# Helices against the loops and strands of a WGR domain

A binder at this site had to accommodate two kinds of chemistry side by side: nonpolar groups that prefer to be buried, and charged groups that need water or a polar partner. The target was a WGR domain-containing protein from Rhodospirillales, and the binder was a helical miniprotein of 90 residues. All structures and binding effects here were model predictions, and experiments might show something different.

Target sequence: METQWIVLQAINGELNVYRSWRCELGRDLFGVLVVSVTFGRVARTGRTLRHAMPDEAAAARFVRHALARRAGAKKRCGASYRVVERSGFDDLPELLAA

Starting binder sequence: MEKKELLKKLVKIALKILKAVAKEKGLDYKYYEKRIRKGYKTGSIADVLYAISKIIISNFSISDQASVLEKAKEQMRDYLEELRKANEEQ

Backbone model:
């Protein structure tokens, strides 16, 4: 399985919103499937949370829910997340259009 | 085997690997120990495995990393198999 990642940013300078969110799915050195989520202010290192997944279906579900939460950001913080980089996750982009 | 018991065994193996590498490389033992034990506290198998990966990548040449990794995998083989099985049920 090839490593997949997606990077989102939500920027609204008037409201001082400069959020970055990255999700990466891949196998670690031991063959364990891991979803890594990194978030924080744009241009800062941010914080990474790592989740071991039992299988690809669980990983896809986790990522789908995380993207769906990002789709509601405009109502919550005044800025929509936009995809700034992506490799993989081909069946998920429509969640961001909402 | 329960996930908690699996995690305990992985932590023991991780600390054993850390001790062996520390004898050979002069690394910062307390730094890596703290990261391994934090993975146990948070219940994160992924964080414990990540700590082991950092020990290997940071303290061995690229040519040596493959051999060290295979030895680590051998020590953890039964537990990695249990991880896959334990997550099948739900």
């Amino acid at each position: 399985m090839e490593t997949q990642w997606i990077v989102l940013q939500a920027i609204n300078g008037e409201l001082n919103v400069y959020r970055s969110w990255r999700c990466e799915l891949g196998r670690d050195l031991f063959g364990v499937l891991v979803v890594s989520v990194t978030f924080g202010r744009v241009a800062r290192t941010g914080r990474t949370l790592r989740h071991a997944m039992p299988d690809e279906a669980a990983a896809a579900r986790f990522v789908r829910h995380a993207l769906a939460r990002r789709a509601g950001a405009k109502k919550r913080c005044g800025a929509s997340y936009r995809v700034v980089e992506r490799s993989g996750f081909d069946d998920l982009p429509e969640l961001l259009a909402a | 085997m329960e996930k908690k018991e699996l995690l305990k065994k992985l932590v023991k193996i991780a600390l054993k690997i850390l001790k062996a590498v520390a004898k050979e490389k002069g690394l910062d033992y307390k730094y890596y120990e703290k990261r391994i034990r934090k993975g146990y506290k948070t219940g994160s198998i992924a964080d414990v495995l990540y700590a082991i990966s950092k020990i290997i990548i940071s303290n061995f040449s690229i040519s040596d990393q493959a051999s060290v990794l295979e030895k680590a995998k051998e020590q953890m083989r039964d537990y990695l198999e249990e991880l896959r099985k334990a997550n099948e049920e739900q």

The target presented L29 and F30 on a loop, V32, V34, R50 and A52 on strands, and M53, P54 and D55 on another loop. The binder met them mainly with its third and fourth helices, and its D47 formed a salt bridge with target R50. Each trial changed the baseline, the best binder so far.

## Around the target's L29, F30 and R50

With Y50→V and L80→S, the modelled complex seemed more loosely bound. Binder Y50 had lain against target R50, and binder L80 against target F30. The variant could not be placed with confidence. Both replacements offered less surface for packing, but their effects could not be separated.

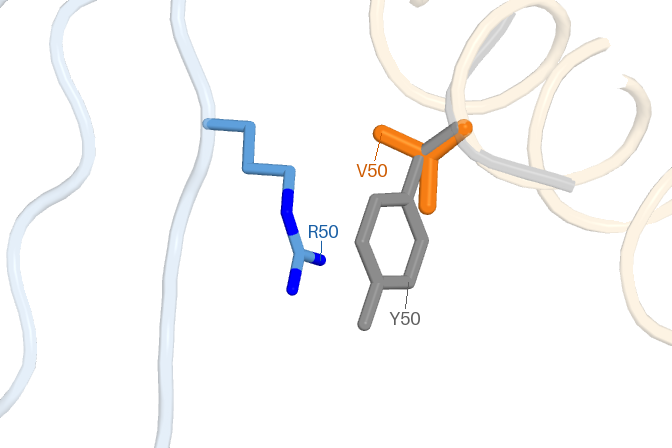
Y50→V near target R50, overlaid on the baseline pose, with the old side chain gray, the new one orange and the target blue. Dashes in these pictures mark polar contacts in a single prediction; the text counts only contacts that most of the models share.

The thing to know about A72→T with K73→L was that it greatly weakened the predicted interaction. Binder A72 had grazed target F30, while K73 had rested on that ring and hydrogen-bonded to the backbone of target L29. No reliable pose emerged. Crowding by threonine or loss of lysine's polar tip could have been responsible.

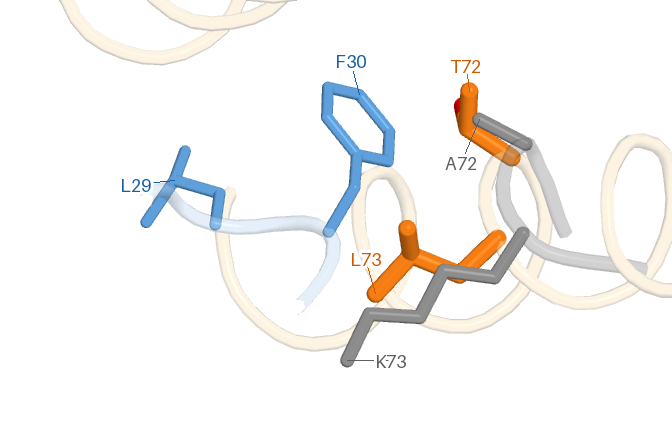
K73→L and A72→T near target L29 and F30, overlaid on the baseline pose.

Under S53→A, computed binding was worse. The binder's serine had sat against target L29, and the variant's placement was uncertain. Alanine might seem the better neighbour for leucine, yet removing the hydroxyl did not help.

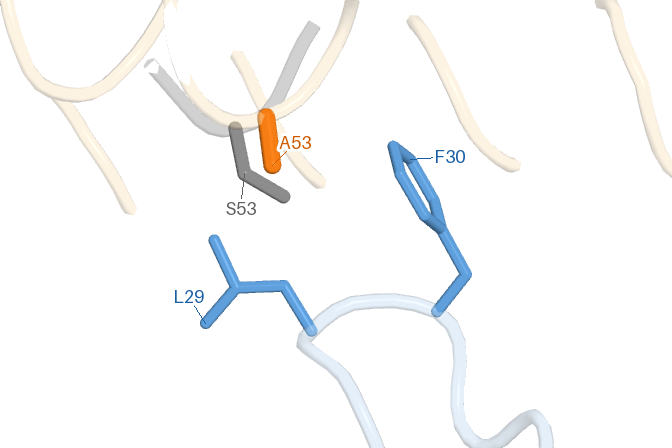
S53→A with target L29 and F30.

Predicted affinity for the variant with I57→A and L83→F went down. Binder I57 had covered target L29, whereas L83 had no lasting contact. Alanine may have been too short to reach L29, but without a dependable pose neither change could be singled out.

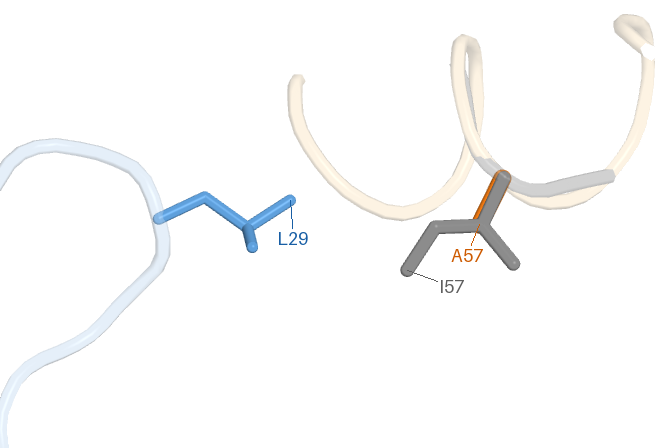
I57→A near target L29, overlaid on the baseline pose.

Judging by the prediction, I52→R left the binder holding the target far less tightly. Binder I52 had nestled against target F30. The new pose was unresolved, but a long, charged side chain was plausibly costly to bury among the nonpolar groups around that ring.

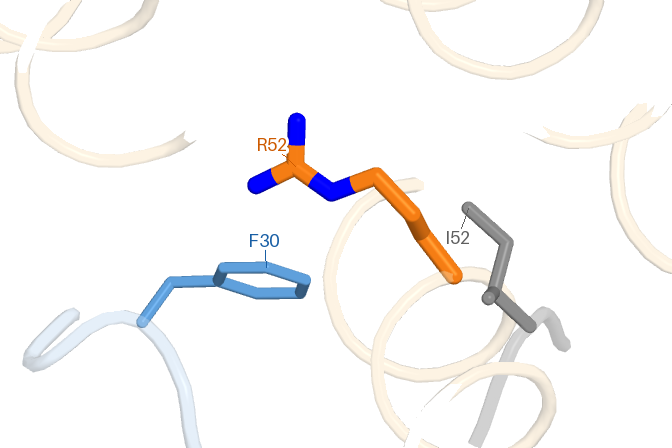
I52→R beside target F30.

With L49→M, the modelled complex seemed more loosely bound. Binder L49 had spanned target F30 and V32, and the variant had no trustworthy placement. Methionine is also nonpolar, but its flexible, unbranched chain may have filled the space less well.

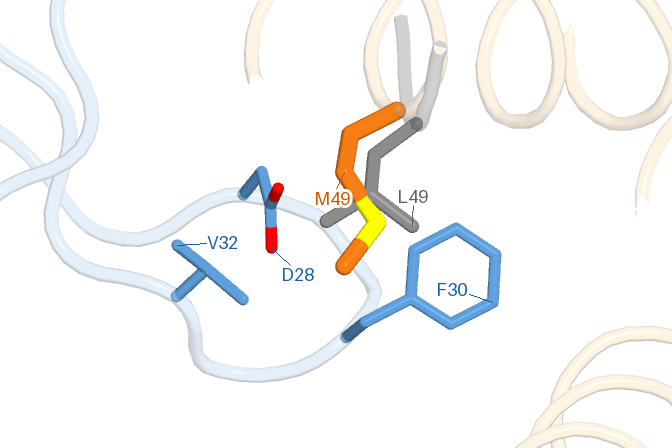
L49→M with target D28, F30 and V32.

The notable thing about Y50→G was that it sharply weakened the predicted interaction. The variant's position was uncertain, but glycine had nothing to replace the ring that lay along target R50. It also tends to destabilize helices, so both packing and backbone may have suffered.

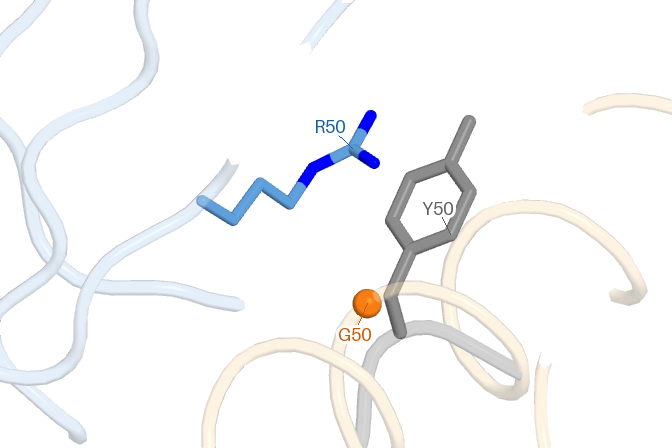
Y50→G beside target R50.

Under L49→I, computed binding was much worse, again without a convincing pose. Isoleucine matches leucine in size but branches nearer the backbone. Together with the methionine result, this suggested that the binder needed leucine's particular shape against target F30 and V32. The starting design remained the baseline.

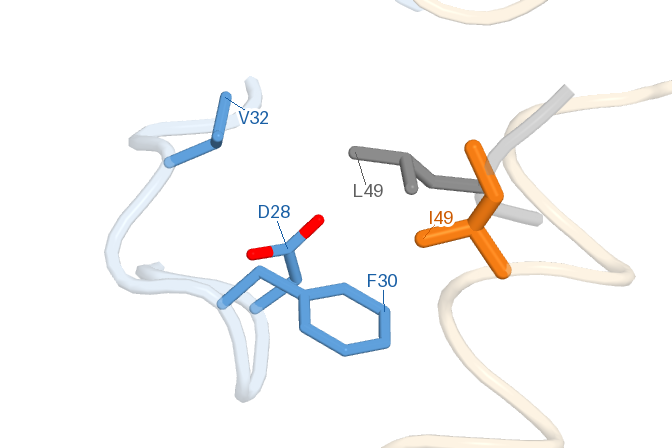
L49→I with target D28, F30 and V32.

## The target's R50 to P54 stretch and the binder's outer surface

Predicted affinity for the variant with S44→N and L83→W went up greatly. Binder S44 had only brushed target R50, whereas asparagine hydrogen-bonded to its backbone. Binder L83 had lacked a stable partner, whereas tryptophan's broad ring lay across target A52, M53 and P54. Binder I45 also gained contact with target A52, and binder A72 settled against target F30. Either change could have driven the gain, and both entered the baseline.

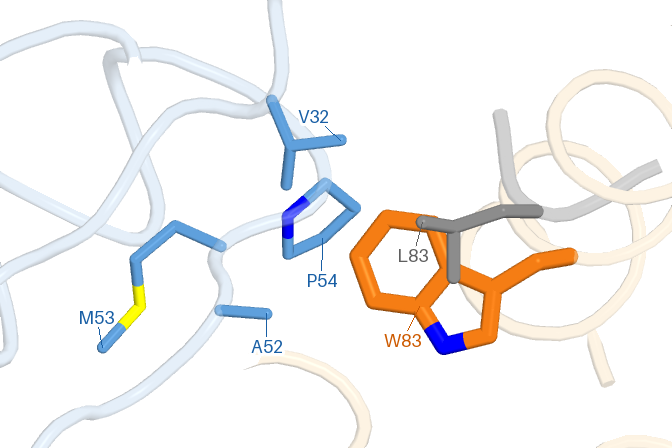
L83→W with target V32, A52, M53 and P54.

By the model's estimate, K9→E with A86→L left the binder holding the target about as tightly. Neither position engaged the target consistently before or after, which probably explained why a charge reversal and added bulk mattered so little. Neither was kept.

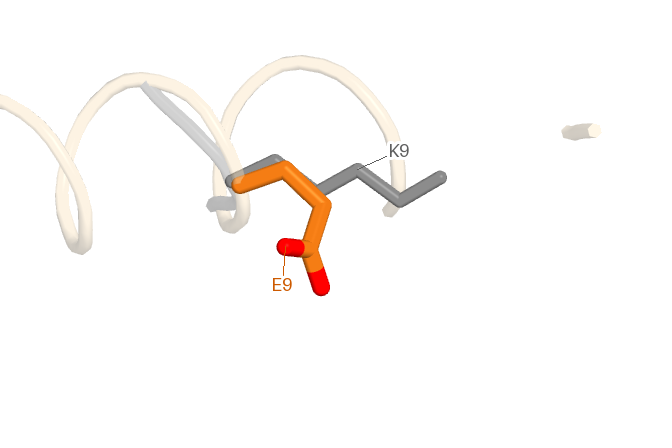
K9→E, with no target residue near enough to show.

## The edges of the target's two loops

With A72→Q, the modelled complex seemed far more loosely bound. The binder's alanine had fitted against target F30, but the larger, polar glutamine hardly reached the ring, suggesting that this spot suited a small side chain. Binder R84 gained contact with target P54, while binder E88 came near target D55, a potentially repulsive pairing.

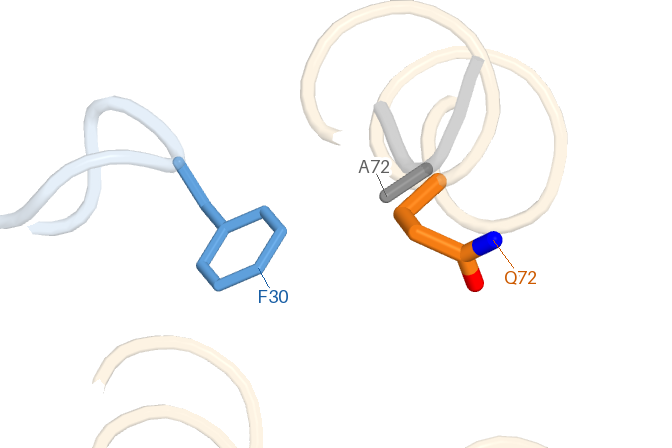
A72→Q beside target F30.

The thing to know about I57→L was that it left the predicted interaction essentially alone. Leucine covered target L29 as isoleucine had, so this binder position appeared tolerant of either branching pattern. The baseline kept isoleucine.

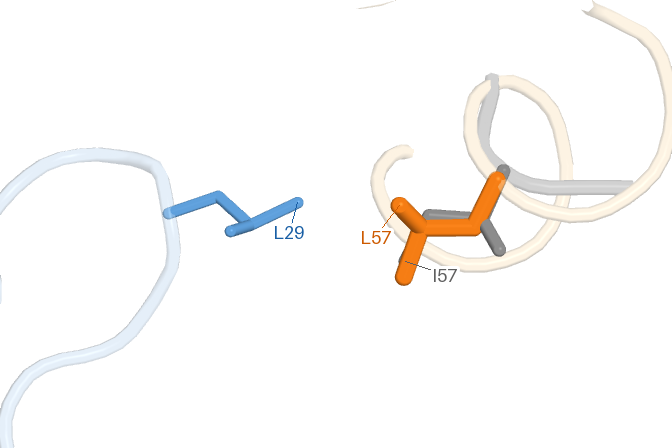
I57→L beside target L29.

## The face around the target's A52

Under Y50→F and W83→L, computed binding was worse. Phenylalanine still lay against target R50, but leucine touched target V32 in place of tryptophan's A52, M53 and P54. Binder I45 and A72 also lost their contacts with target A52 and F30. This pointed to tryptophan's value, although the missing tyrosine hydroxyl could have contributed.

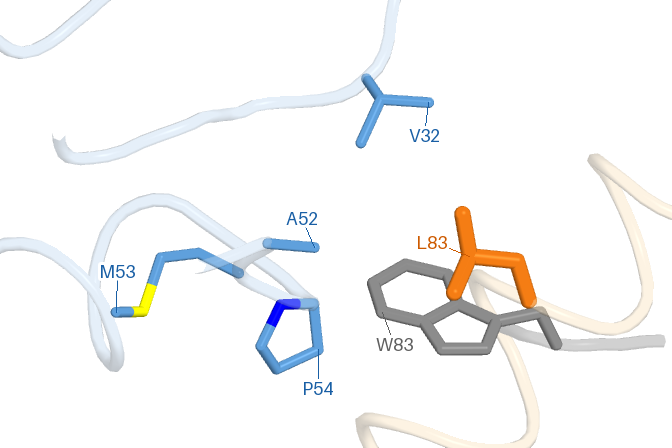
W83→L with target V32, A52, M53 and P54.

Predicted affinity for the I45→L variant went up, and it became the baseline. Both side chains touched target A52, and binder E88 now approached the like charge of target D55, so the contacts did not explain the gain. Leucine's greater preference for helices may have helped.

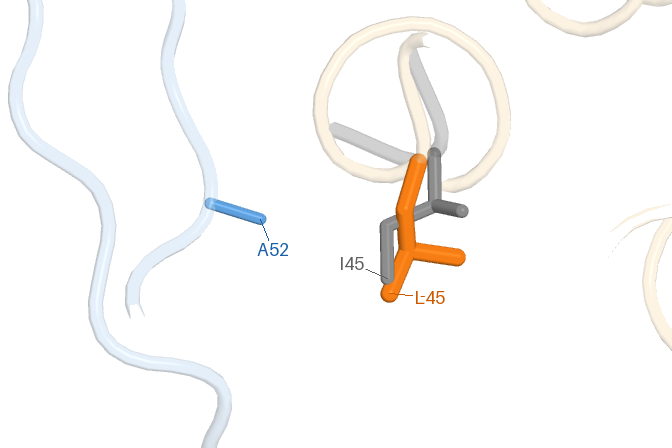
I45→L beside target A52.

## The helices flanking the target's F30 and P54

According to the prediction, E2→S with I56→L left the binder holding the target far less tightly. Neither position had a persistent target contact in either form, yet binder A72 lost touch with target F30. An indirect effect on helix packing was possible, but the size of the drop remained unexplained.

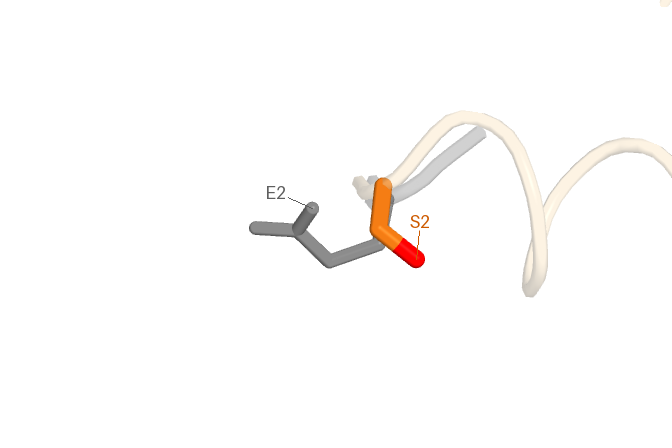
E2→S, with no target residue near enough to show.

With S53→A, now tried on the newer baseline, the modelled complex again seemed more loosely bound. Alanine kept serine's contact with target L29, but binder A72 came away from target F30. Serine was thus preferred in both backgrounds, though no hydrogen bond to the target accounted for it.

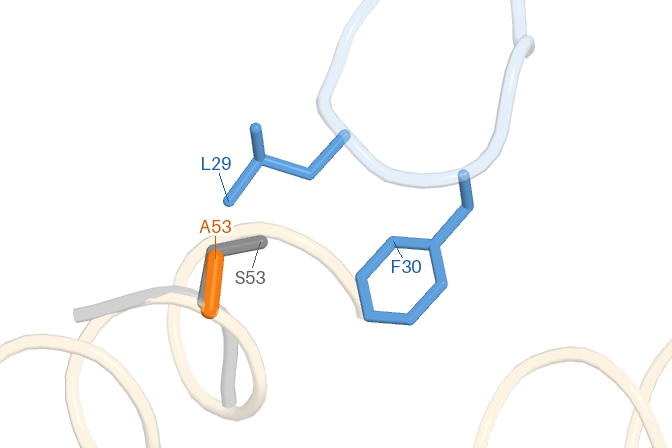
S53→A on the newer baseline, with target L29 and F30.

The main point about I52→V with K73→E was that it left the predicted interaction about as strong. Both binder positions still touched target F30, and glutamate also met target L29. The pose shifted, however, bringing binder Y50 onto target A52, M53 and P54. Binder N44 lost its hydrogen bond, L45 left target A52, and A46 left target V34. Gains and losses apparently balanced, and the pair was not kept.

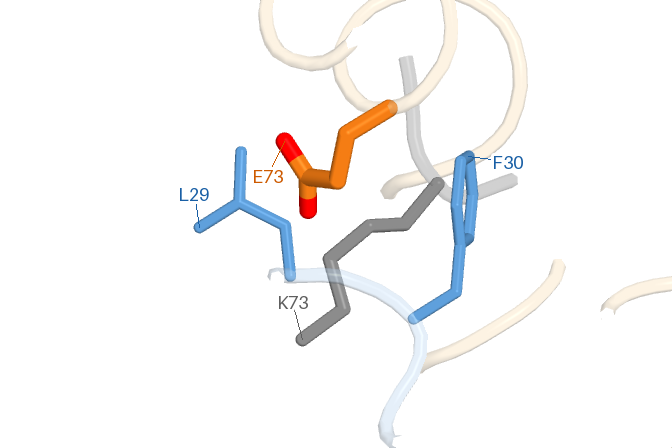
K73→E with target L29 and F30.

Under N87→Q, computed binding was worse. Both amides rested on target P54, but binder A72 again lost contact with target F30. The longer side chain may have nudged the fourth helix, and asparagine was retained.

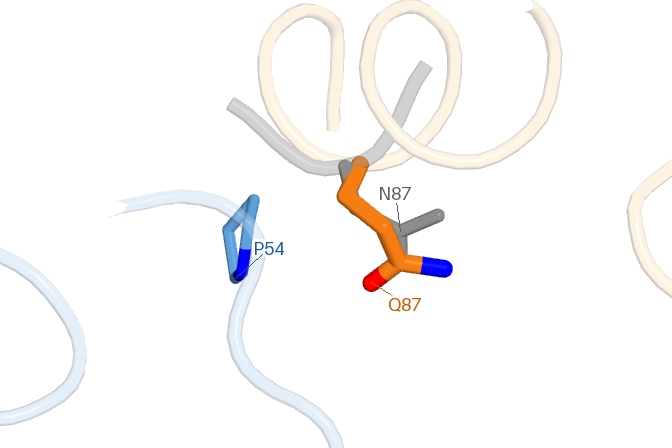
N87→Q beside target P54.

## The assembled interface

The best design carried S44→N, I45→L and L83→W. It was predicted to bind far better than the starting design, and its modelled interface was confident.

Final binder sequence: MEKKELLKKLVKIALKILKAVAKEKGLDYKYYEKRIRKGYKTGNLADVLYAISKIIISNFSISDQASVLEKAKEQMRDYLEEWRKANEEQ

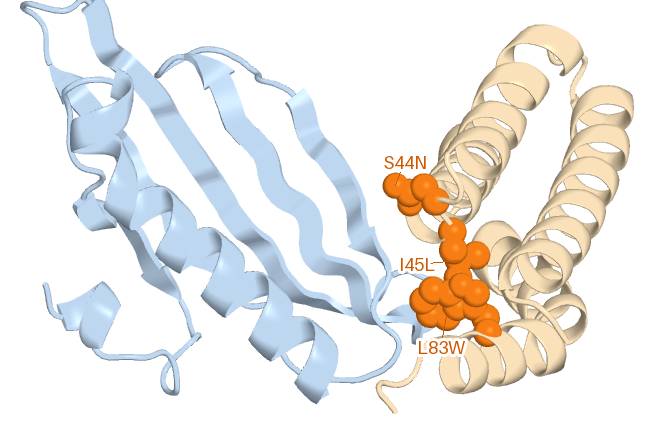
The final complex, with the target pale blue, the binder pale orange and the side chains that differ from the start as orange spheres.

The predictions favored a closely fitted, largely nonpolar enclosure for target L29 and F30, built from binder L49, I52, S53, I57, L69, A72, K73 and M76, with L80 against nearby target V32. Binder position 49 called for leucine, 53 for serine and 72 for a side chain as small as alanine. Position 57 accepted isoleucine or leucine, and K73 was replaceable, at least alongside I52→V.

At target R50, the favored binder offered an aromatic ring at 50, the D47 salt bridge and a backbone hydrogen bond from N44. It covered target A52 through P54 with L45, A46, the broad ring of W83 and the short amide of N87.

The predictions disfavored arginine at binder position 52, glycine at 50, glutamine at 72 or 87, and methionine or isoleucine at 49. They also argued against assuming that mild changes away from the contact surface were harmless.